# Substitutions in a nanobody against phosphoglycerate mutase

Target, 2,3-diphosphoglycerate-dependent phosphoglycerate mutase from Pseudomonadota: MPTRFCLIRHGETAWNAAGRLQGHVDIPLNDVGRAQAKAAARTLATLSFNAIYSSDLARALQTATDASPGLGLDIVATPALRERCLGAFQGLTHAEAQARYPSDYARFRAREPDHAPPGGESLHDFSARIEAAFTSAADQRRGETVLVVTHGGVLDVLRRLATGQGLQAKRDFPLLNAALNWIERRDGRWLLLSWGETAHLEAARDEVFDAMADRTDAS

Starting nanobody, numbered sequentially along the chain: QVQLQESGGGLVQAGGSLRLSCTVSGRTINDLVIGWFRQAAGKGREFVAAMFPSLDETYHTDSVKGRFTISKDSAKNTMYLQMNSLKPEDTAVYYCAHASPFVDFRKPSNYINWGQGTQVTVSS

This is the structural model for those sequences.
């Protein structure tokens, strides 16, 4: 019995728009992010879910709240779904992190699996946290469909799990705010079903589309 | 199969300290949520503290904040509950248990496996 996950990256924040690294800093949605979440709600209302999980960070929980009003399910917030802790990089732009921590930043950009920003998570430790959490959830929810609102780094790890792409490989797939992404756990394997569904965002074009297309900063 | 074993309980005077240990086997604690619960005579199990070890995130019930600290030793696959400034009201059997990270960790019904419990008695 497979477990299916509908994965959503939180809507846009002011720090997404400003190019600031967020990690565990608790930045809320901006107006574009709220519009993105409401646009997702229309599509999500046409689907059936057994559970809703969210990262406990405000930007994710606000997205989950605005995207799920018609689903009749409580949202379970958990720190296990948080973005990668970026330690000393949190609050900095990429340029500021490069200037202040040039060696650490170069290794971060190279996606070296065992390197961590000072005080942060290595990519290896982050990916282990995410894989353990989702494997556990899949085992608990066999035959069910689960909505998960989380972060770009989390989606990056899960896409790579579902396709066999390594952690250090350059990312070649989108991490769009409020897009729908589908994976499943079947017979001990992660499988990709669909990625980057944005029809709901196109329908809400005036406020959502321009802000959504440009963000790539979570990894 | 995850198993948990508490140790470190005992009798202590009010204002004193104890450190409880919860040794886990079968899985790394970094993949789990570990919770401490307590049960006073004639009452249900109540939430005391929990940790998400992979994140070093900790949570405590209000009545123990500032007095109890939950911590880990990943090399020993062991969780600790340091209990300071103990009060007679803290007298209970203390249990450790584990849960999936995708649950409300304050609810005892969400925990999968439990230790046998260790008695803490605080005398005035």
């Amino acid at each position: 019995m497979p477990t299916r996950f509908c994965l959503i990256r939180h809507g846009e924040t002011a720090w997404n728009a400003a190019g600031r690294l967020q990690g565990h800093v608790d930045i809320p949605l901006n107006d574009v992010g709220r519009a993105q979440a409401k646009a997702a709600a229309r599509t999500l209302a046409t689907l059936s879910f057994n559970a809703i999980y969210s990262s406990d960070l405000a930007r994710a929980l606000q997205t989950a709240t605005d995207a799920s009003p018609g689903l009749g399910l409580d949202i379970v917030a958990t720190p296990a779904l948080r973005e990668r802790c970026l330690g000393a990089f949190q609050g900095l732009t990429h340029a500021e992190a490069q200037a202040r921590y040039p060696s650490d930043y170069a290794r971060f950009r190279a996606r070296e699996p065992d390197h961590a920003p000072p005080g942060g998570e290595s990519l290896h430790d982050f990916s282990a946290r995410i894989e353990a959490a989702f494997t556990s959830a899949a085992d608990q929810r066999r035959g069910e469909t689960v909505l998960v609102v989380t972060h770009g780094g989390v989606l990056d790890v899960l896409r790579r799990l579902a396709t066999g792409q390594g952690l250090q490989a350059k990312r070649d797939f989108p991490l769009l705010n409020a897009a729908l992404n589908w994976i499943e756990r079947r017979d001990g394997r992660w499988l990709l079903l669909s990625w980057g569904e944005t029809a709901h965002l196109e329908a809400a074009r005036d406020e959502v589309f321009d802000a959504m297309a440009d963000r790539t900063d979570a990894s | 199969q995850v198993q948990l074993q508490e140790s470190g309980g005992g009798l202590v005077q009010a204002g004193g300290s104890l450190r409880l240990s919860c040794t886990v086997s079968g899985r790394t604690i970094n993949d789990l949520v570990i919770g401490w619960f307590r049960q006073a005579a004639g009452k249900g199990r109540e939430f005391v503290a929990a940790m998400f070890p992979s994140l070093d995130e900790t949570y405590h019930t209000d009545s123990v904040k500032g007095r109890f600290t939950i911590s880990k030793d990943s090399a020993k696959n062991t969780m600790y509950l340091q209990m300071n400034s103990l009060k007679p009201e803290d007298t209970a059997v203390y249990y450790c248990a584990h849960a999936s990270p995708f649950v409300d960790f304050r609810k005892p019904s969400n925990y999968i496996n439990w230790g046998q419990g260790t008695q803490v008695t605080v005398s005035s």

All structures and binding changes described here were predicted computationally, not measured.

## S54A + S100A

With S54A + S100A, the modelled interaction became stronger, and this mutant became the parent sequence. In CDR2, S54 had rested against target R129, which A54 only grazed. In CDR3, S100 had hydrogen-bonded to target S136 and Q140, which A100 hardly reached. Those bonds were evidently dispensable, but the diminished contacts did not explain the gain.

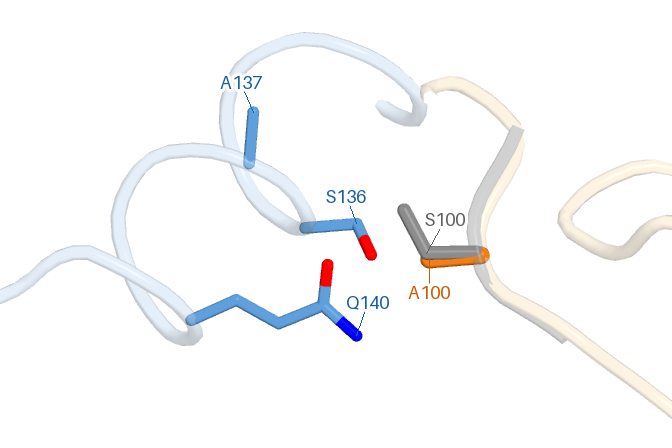
S100A beside target S136, A137 and Q140, with the old side chain gray, the new one orange and target residues blue. These views use one predicted model apiece and draw its polar contacts as dashes; only those that persist from model to model count as bonds in the text.

## P101V + D104L + I112M

P101V + D104L + I112M weakened the modelled interaction greatly and was discarded. In CDR3, P101 had touched target A133 and made a backbone hydrogen bond to T78, while D104 and I112 had only brushed target V76 and Q140, respectively. The mutant could not be placed reliably. Proline restricts the backbone, so its loss may have loosened the loop.

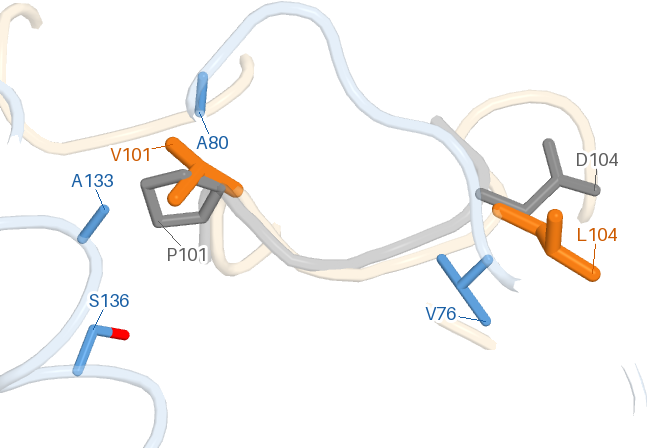
P101V and D104L near target V76, A80, A133 and S136.

## D31S + F52W + L55Y + F102E

The modelled interaction was far weaker for D31S + F52W + L55Y + F102E, leaving the parent sequence unchanged. CDR1 residue D31 had contacted target A132, F52 had covered target P79 and A80, and L55 had met target P79 and R129. F102 had occupied a largely hydrophobic patch formed by target Y53, L81, A133, F134 and A137. No dependable binding mode emerged. Burying a charged glutamate in that patch was a plausible cause, though not an isolated one.

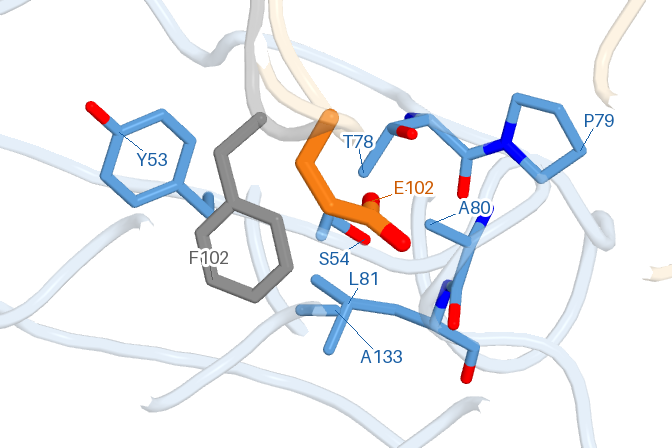
F102E, overlaid on the earlier design's pose, with target Y53, L81, A133 and neighbours.

## L55I + D104G

L55I + D104G gave a much weaker modelled interaction and was not kept. The contacts offered no explanation: I55 retained leucine's contacts with target P79 and R129 and added H24, while G104, like the aspartate, skimmed target V76. Glycine may have made CDR3 too flexible.

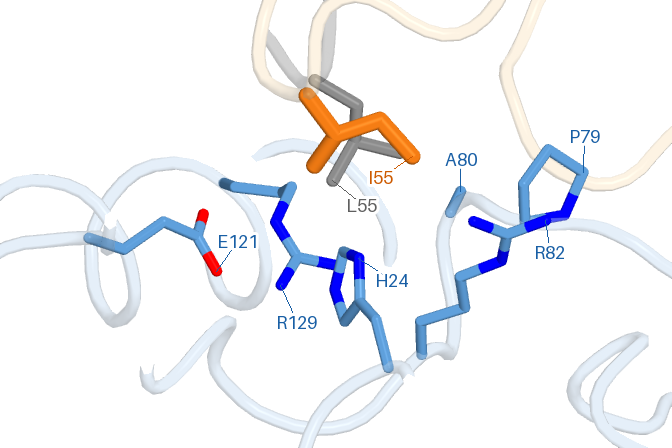
L55I among target H24, P79, R129 and nearby residues.

## F52L + A54D + A100Q

Under F52L + A54D + A100Q, the modelled interaction weakened sharply, so the parent sequence stood. The mutant's position on the target was uncertain. It lacked the aromatic ring that had lain over target P79 and A80, and had larger, polar groups where the alanines had approached target R129, S136 and Q140. Any attraction between the new aspartate and R129 was apparently insufficient to compensate.

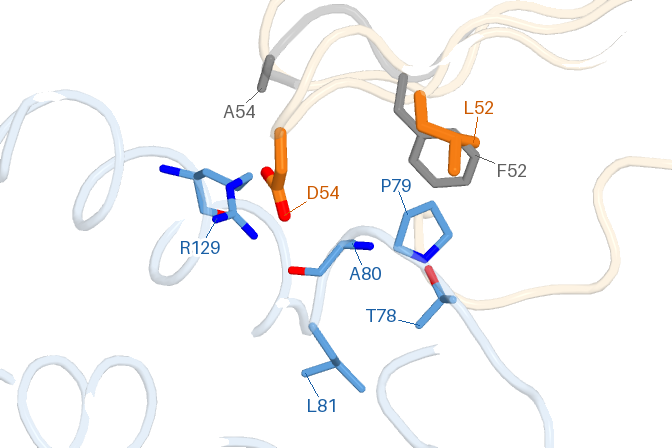
F52L and A54D, superimposed on the earlier design's pose, near target P79, A80 and R129.

## F102W + V103Y

F102W + V103Y left the modelled interaction far weaker and was dropped. F102 had fitted the hydrophobic patch around target Y53, L81 and F134, whereas V103 had made only glancing contact with target V76. No convincing complex was predicted. Both replacements were bulkier, suggesting that hydrophobic character could not make up for a poor fit.

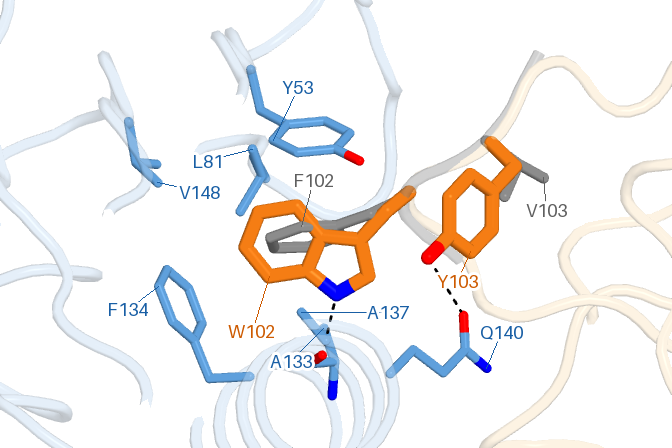
F102W and V103Y with target Y53, L81, A133, F134 and surrounding residues.

## L55F + E57T + F102L + I112D

The modelled interaction strengthened with L55F + E57T + F102L + I112D, which became the parent sequence. L102 reached the same target residues as phenylalanine, so the patch did not require an aromatic ring. F55 added target H24 and A80 to P79 and R129. T57 exchanged the salt bridge with target R82 for a hydrogen bond and leaned against target P79. D112 had no lasting contact, where isoleucine had grazed target Q140.

Elsewhere, binder D104 settled against target V76, but D31 left target A132, F52 left target A80, and P101 lost its bond to target T78. Broader packing by CDR2 may have helped, although no substitution could be credited alone.

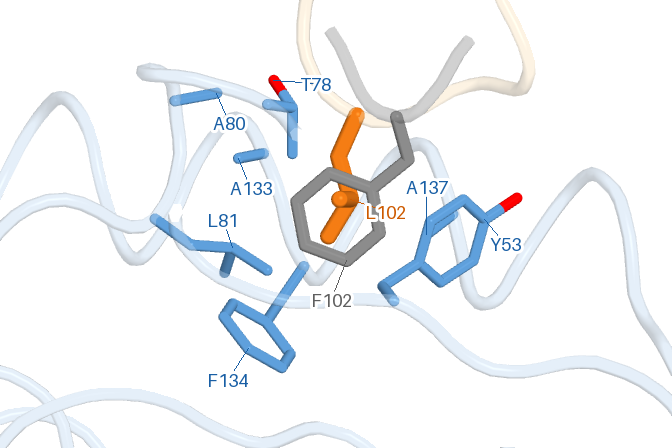
F102L amid target Y53, L81, A133, F134 and A137.

## V33A + F55A + T57L + V103T

For V33A + F55A + T57L + V103T, the modelled interaction was much weaker, and the mutant was set aside. Its placement was unreliable. Alanine removed the ring that had spanned target H24, P79, A80 and R129, and leucine could not reproduce threonine's side-chain hydrogen bond to target R82. V33 in CDR1 had made no persistent contact and V103 only marginal ones, though either might have supported loop shape.

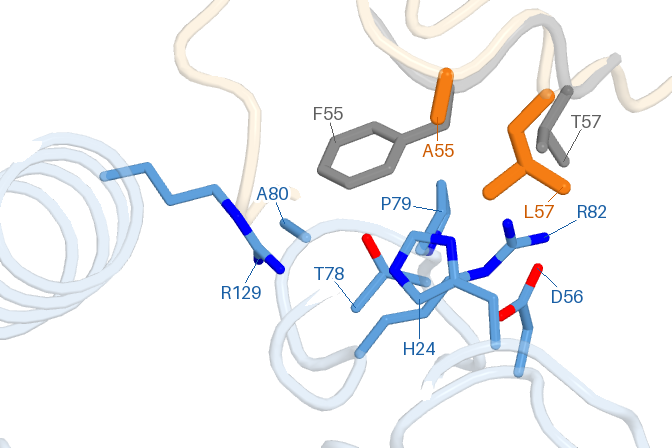
F55A and T57L, laid over the earlier design's pose, with target H24, P79, R82 and R129.

## F52L + Y59K + D104W

F52L + Y59K + D104W caused a large weakening of the modelled interaction and was not carried forward. In CDR2, F52 and Y59 had both lain against target P79, while D104 had touched target V76. The prediction yielded no trustworthy arrangement. Aromatic rings stack well against proline, so removing both may have been costly, and tryptophan may have crowded position 104.

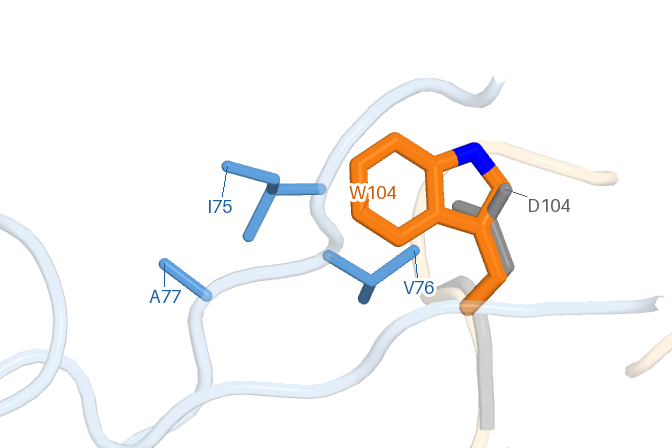
D104W, placed on the earlier design's pose, beside target I75, V76 and A77.

## P101Y + L102D + V103L + D104N

With P101Y + L102D + V103L + D104N, the modelled interaction became far weaker, and the parent sequence was retained. P101 and V103 had touched the target lightly, D104 had met target V76, and L102 had filled the hydrophobic patch. The rewritten loop gave no well-defined complex. As with F102E, a carboxylate was probably unsuited to that patch, and the proline's constraint was also gone.

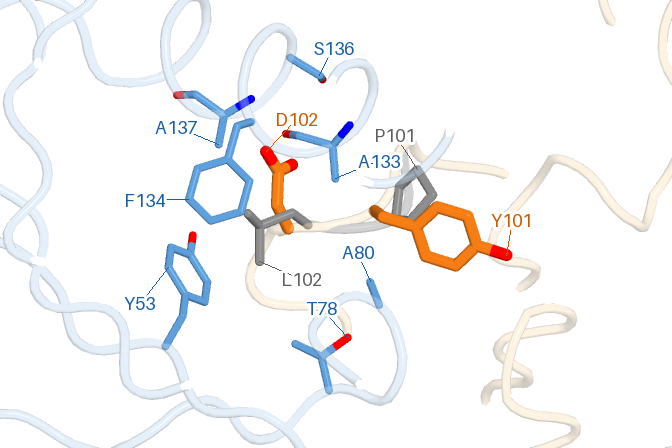
L102D and P101Y, overlaid on the earlier design's pose, near target Y53, A133, F134 and A137.

## T28S + F55I + F105Y

T28S + F55I + F105Y made the modelled interaction stronger and supplied the next parent sequence. I55 kept target P79 and R129 but gave up H24 and A80. Position 28 in CDR1 had no stable contact before or after, and Y105 in CDR3 lost phenylalanine's faint contact with target A77.

Binder D31, F52 and A54 now rested against target A132, A80 and R129, respectively, while L102 left target F134 and D104 left target V76. The smaller residue 55 may have let its neighbours settle closer. Its acceptance also cast suspicion on D104G in the earlier L55I + D104G mutant, although the backgrounds differed.

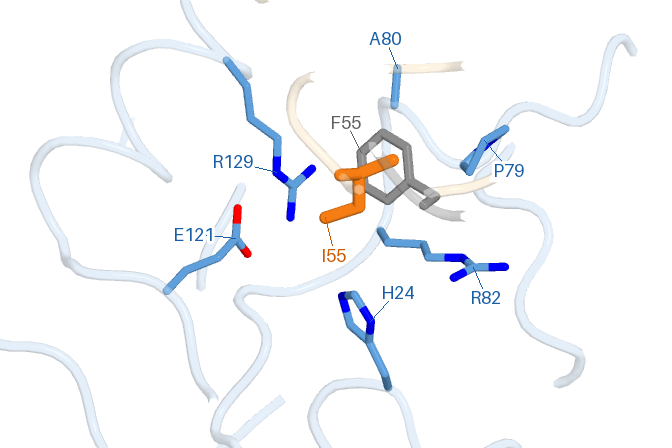
F55I with target H24, P79, A80 and R129.

## S28T + I55L + T57E

The modelled interaction was essentially unchanged by S28T + I55L + T57E, so the parent sequence stayed. Residue 28 remained without steady contact, and L55 met target P79 and R129 as isoleucine had. E57 traded contact with target P79 for packing and a salt bridge with R82. Hydrogen bonds also appeared from the L102 backbone to target Y53 and from D112 to target Q140. These polar gains brought no net benefit, perhaps because they displaced favorable interactions with water.

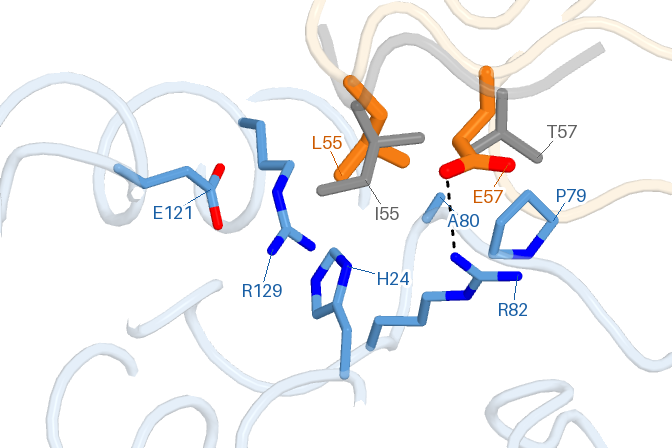
I55L and T57E near target P79, R82, E121 and R129.

## I55L + T57E

I55L + T57E likewise left the modelled interaction about the same and was not adopted. L55 preserved the contacts with target P79 and R129, and E57 again left target P79 for a salt bridge with R82. Binder Y59 lost its hydrogen bond to target D56. Comparison with the preceding mutant suggested that serine versus threonine at position 28 mattered little.

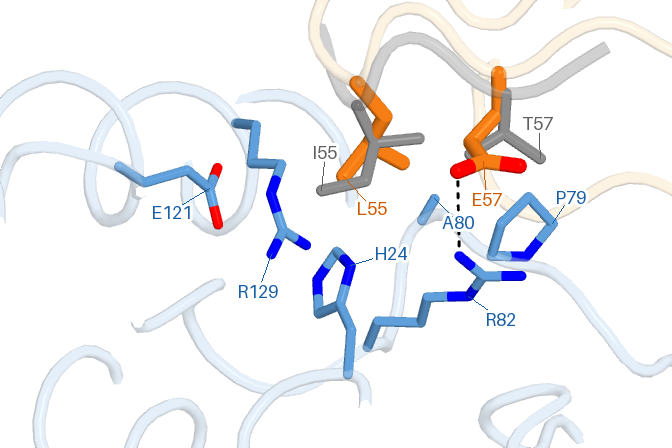
I55L and T57E alongside target H24, P79, R82 and R129.

## I55V + Y59H + A100E + P101D

A far weaker modelled interaction followed I55V + Y59H + A100E + P101D, and the mutant was rejected. It could not be positioned with confidence. The smaller valine and histidine may have loosened the packing around target P79 and disrupted the bond from Y59 to target D56. Adjacent negative charges replaced A100, near target S136 and Q140, and P101, against target A133, where no positive partner was evident.

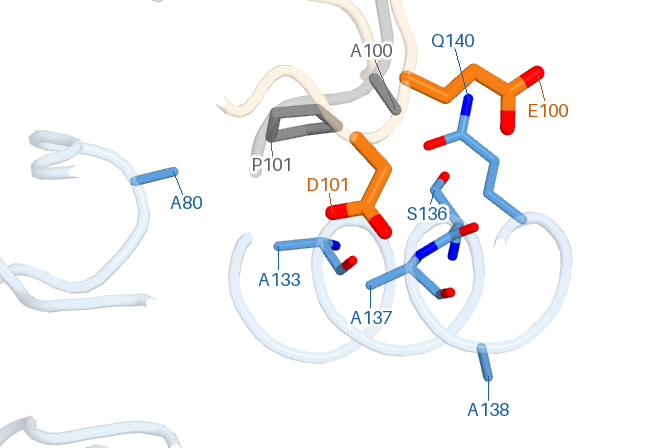
P101D and A100E, superimposed on the earlier design's pose, with target A133, S136, A137 and Q140.

## D31R + F52L + T57Q + P101T

D31R + F52L + T57Q + P101T markedly weakened the modelled interaction and did not replace the parent sequence. R31 only brushed target A132, and T101 kept the backbone bond to target T78 but lost contact with A133. L52 still met target P79 and A80, Q57 kept target P79 and added packing and a hydrogen bond with R82, and Y105 reached target P79. So many surviving contacts left the size of the loss unexplained, although every mutant lacking F52 or P101 had fared poorly.

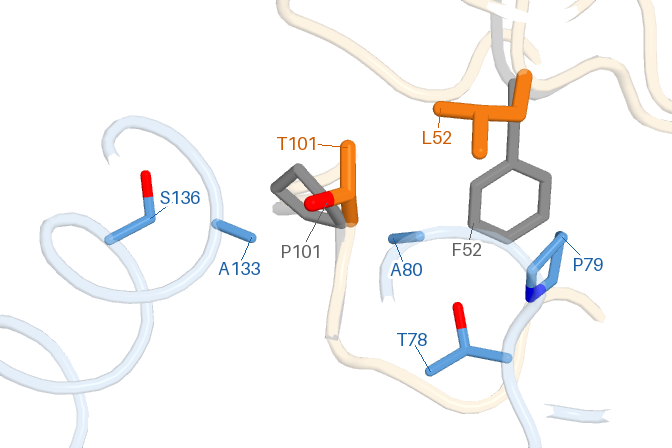
P101T and F52L near target T78, P79, A80 and A133.

## The resulting design

The best design carried T28S + S54A + L55I + E57T + S100A + F102L + F105Y + I112D. Its interface was confidently predicted, and its modelled interaction was far stronger than that of the starting nanobody.

Final sequence: QVQLQESGGGLVQAGGSLRLSCTVSGRSINDLVIGWFRQAAGKGREFVAAMFPAIDTTYHTDSVKGRFTISKDSAKNTMYLQMNSLKPEDTAVYYCAHAAPLVDYRKPSNYDNWGQGTQVTVSS

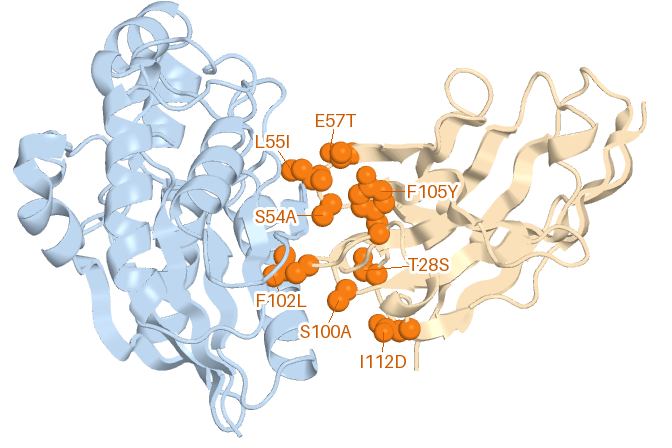
The final complex, with the target pale blue, the binder pale orange and side chains that differ from the start as orange spheres.

## What the predictions favored

CDR3 supplied a hydrophobic anchor. The predictions favored leucine or phenylalanine at binder position 102, against target Y53, L81, A133 and A137, preceded by P101, which touched target A133 and bonded through its backbone to T78. Small alanines suited binder positions 54 and 100.

CDR2 surrounded target P79. The favored residues were aromatic F52 and Y59, the latter also bonding to target D56, and a sizeable hydrophobic residue at 55 (isoleucine, leucine or phenylalanine) reaching target R129. Threonine or glutamate served at 57, and the salt bridge to target R82 was optional. In CDR1, D31 rested against target A132.

The predictions argued against acidic residues or tryptophan at binder position 102, larger polar residues at 100, very small residues at 55, and replacing F52, Y59, P101, V103 or D104. These cautions came from combined substitutions, so each remained an inference. Overall, well-fitted nonpolar packing appeared to matter more than additional hydrogen bonds or salt bridges.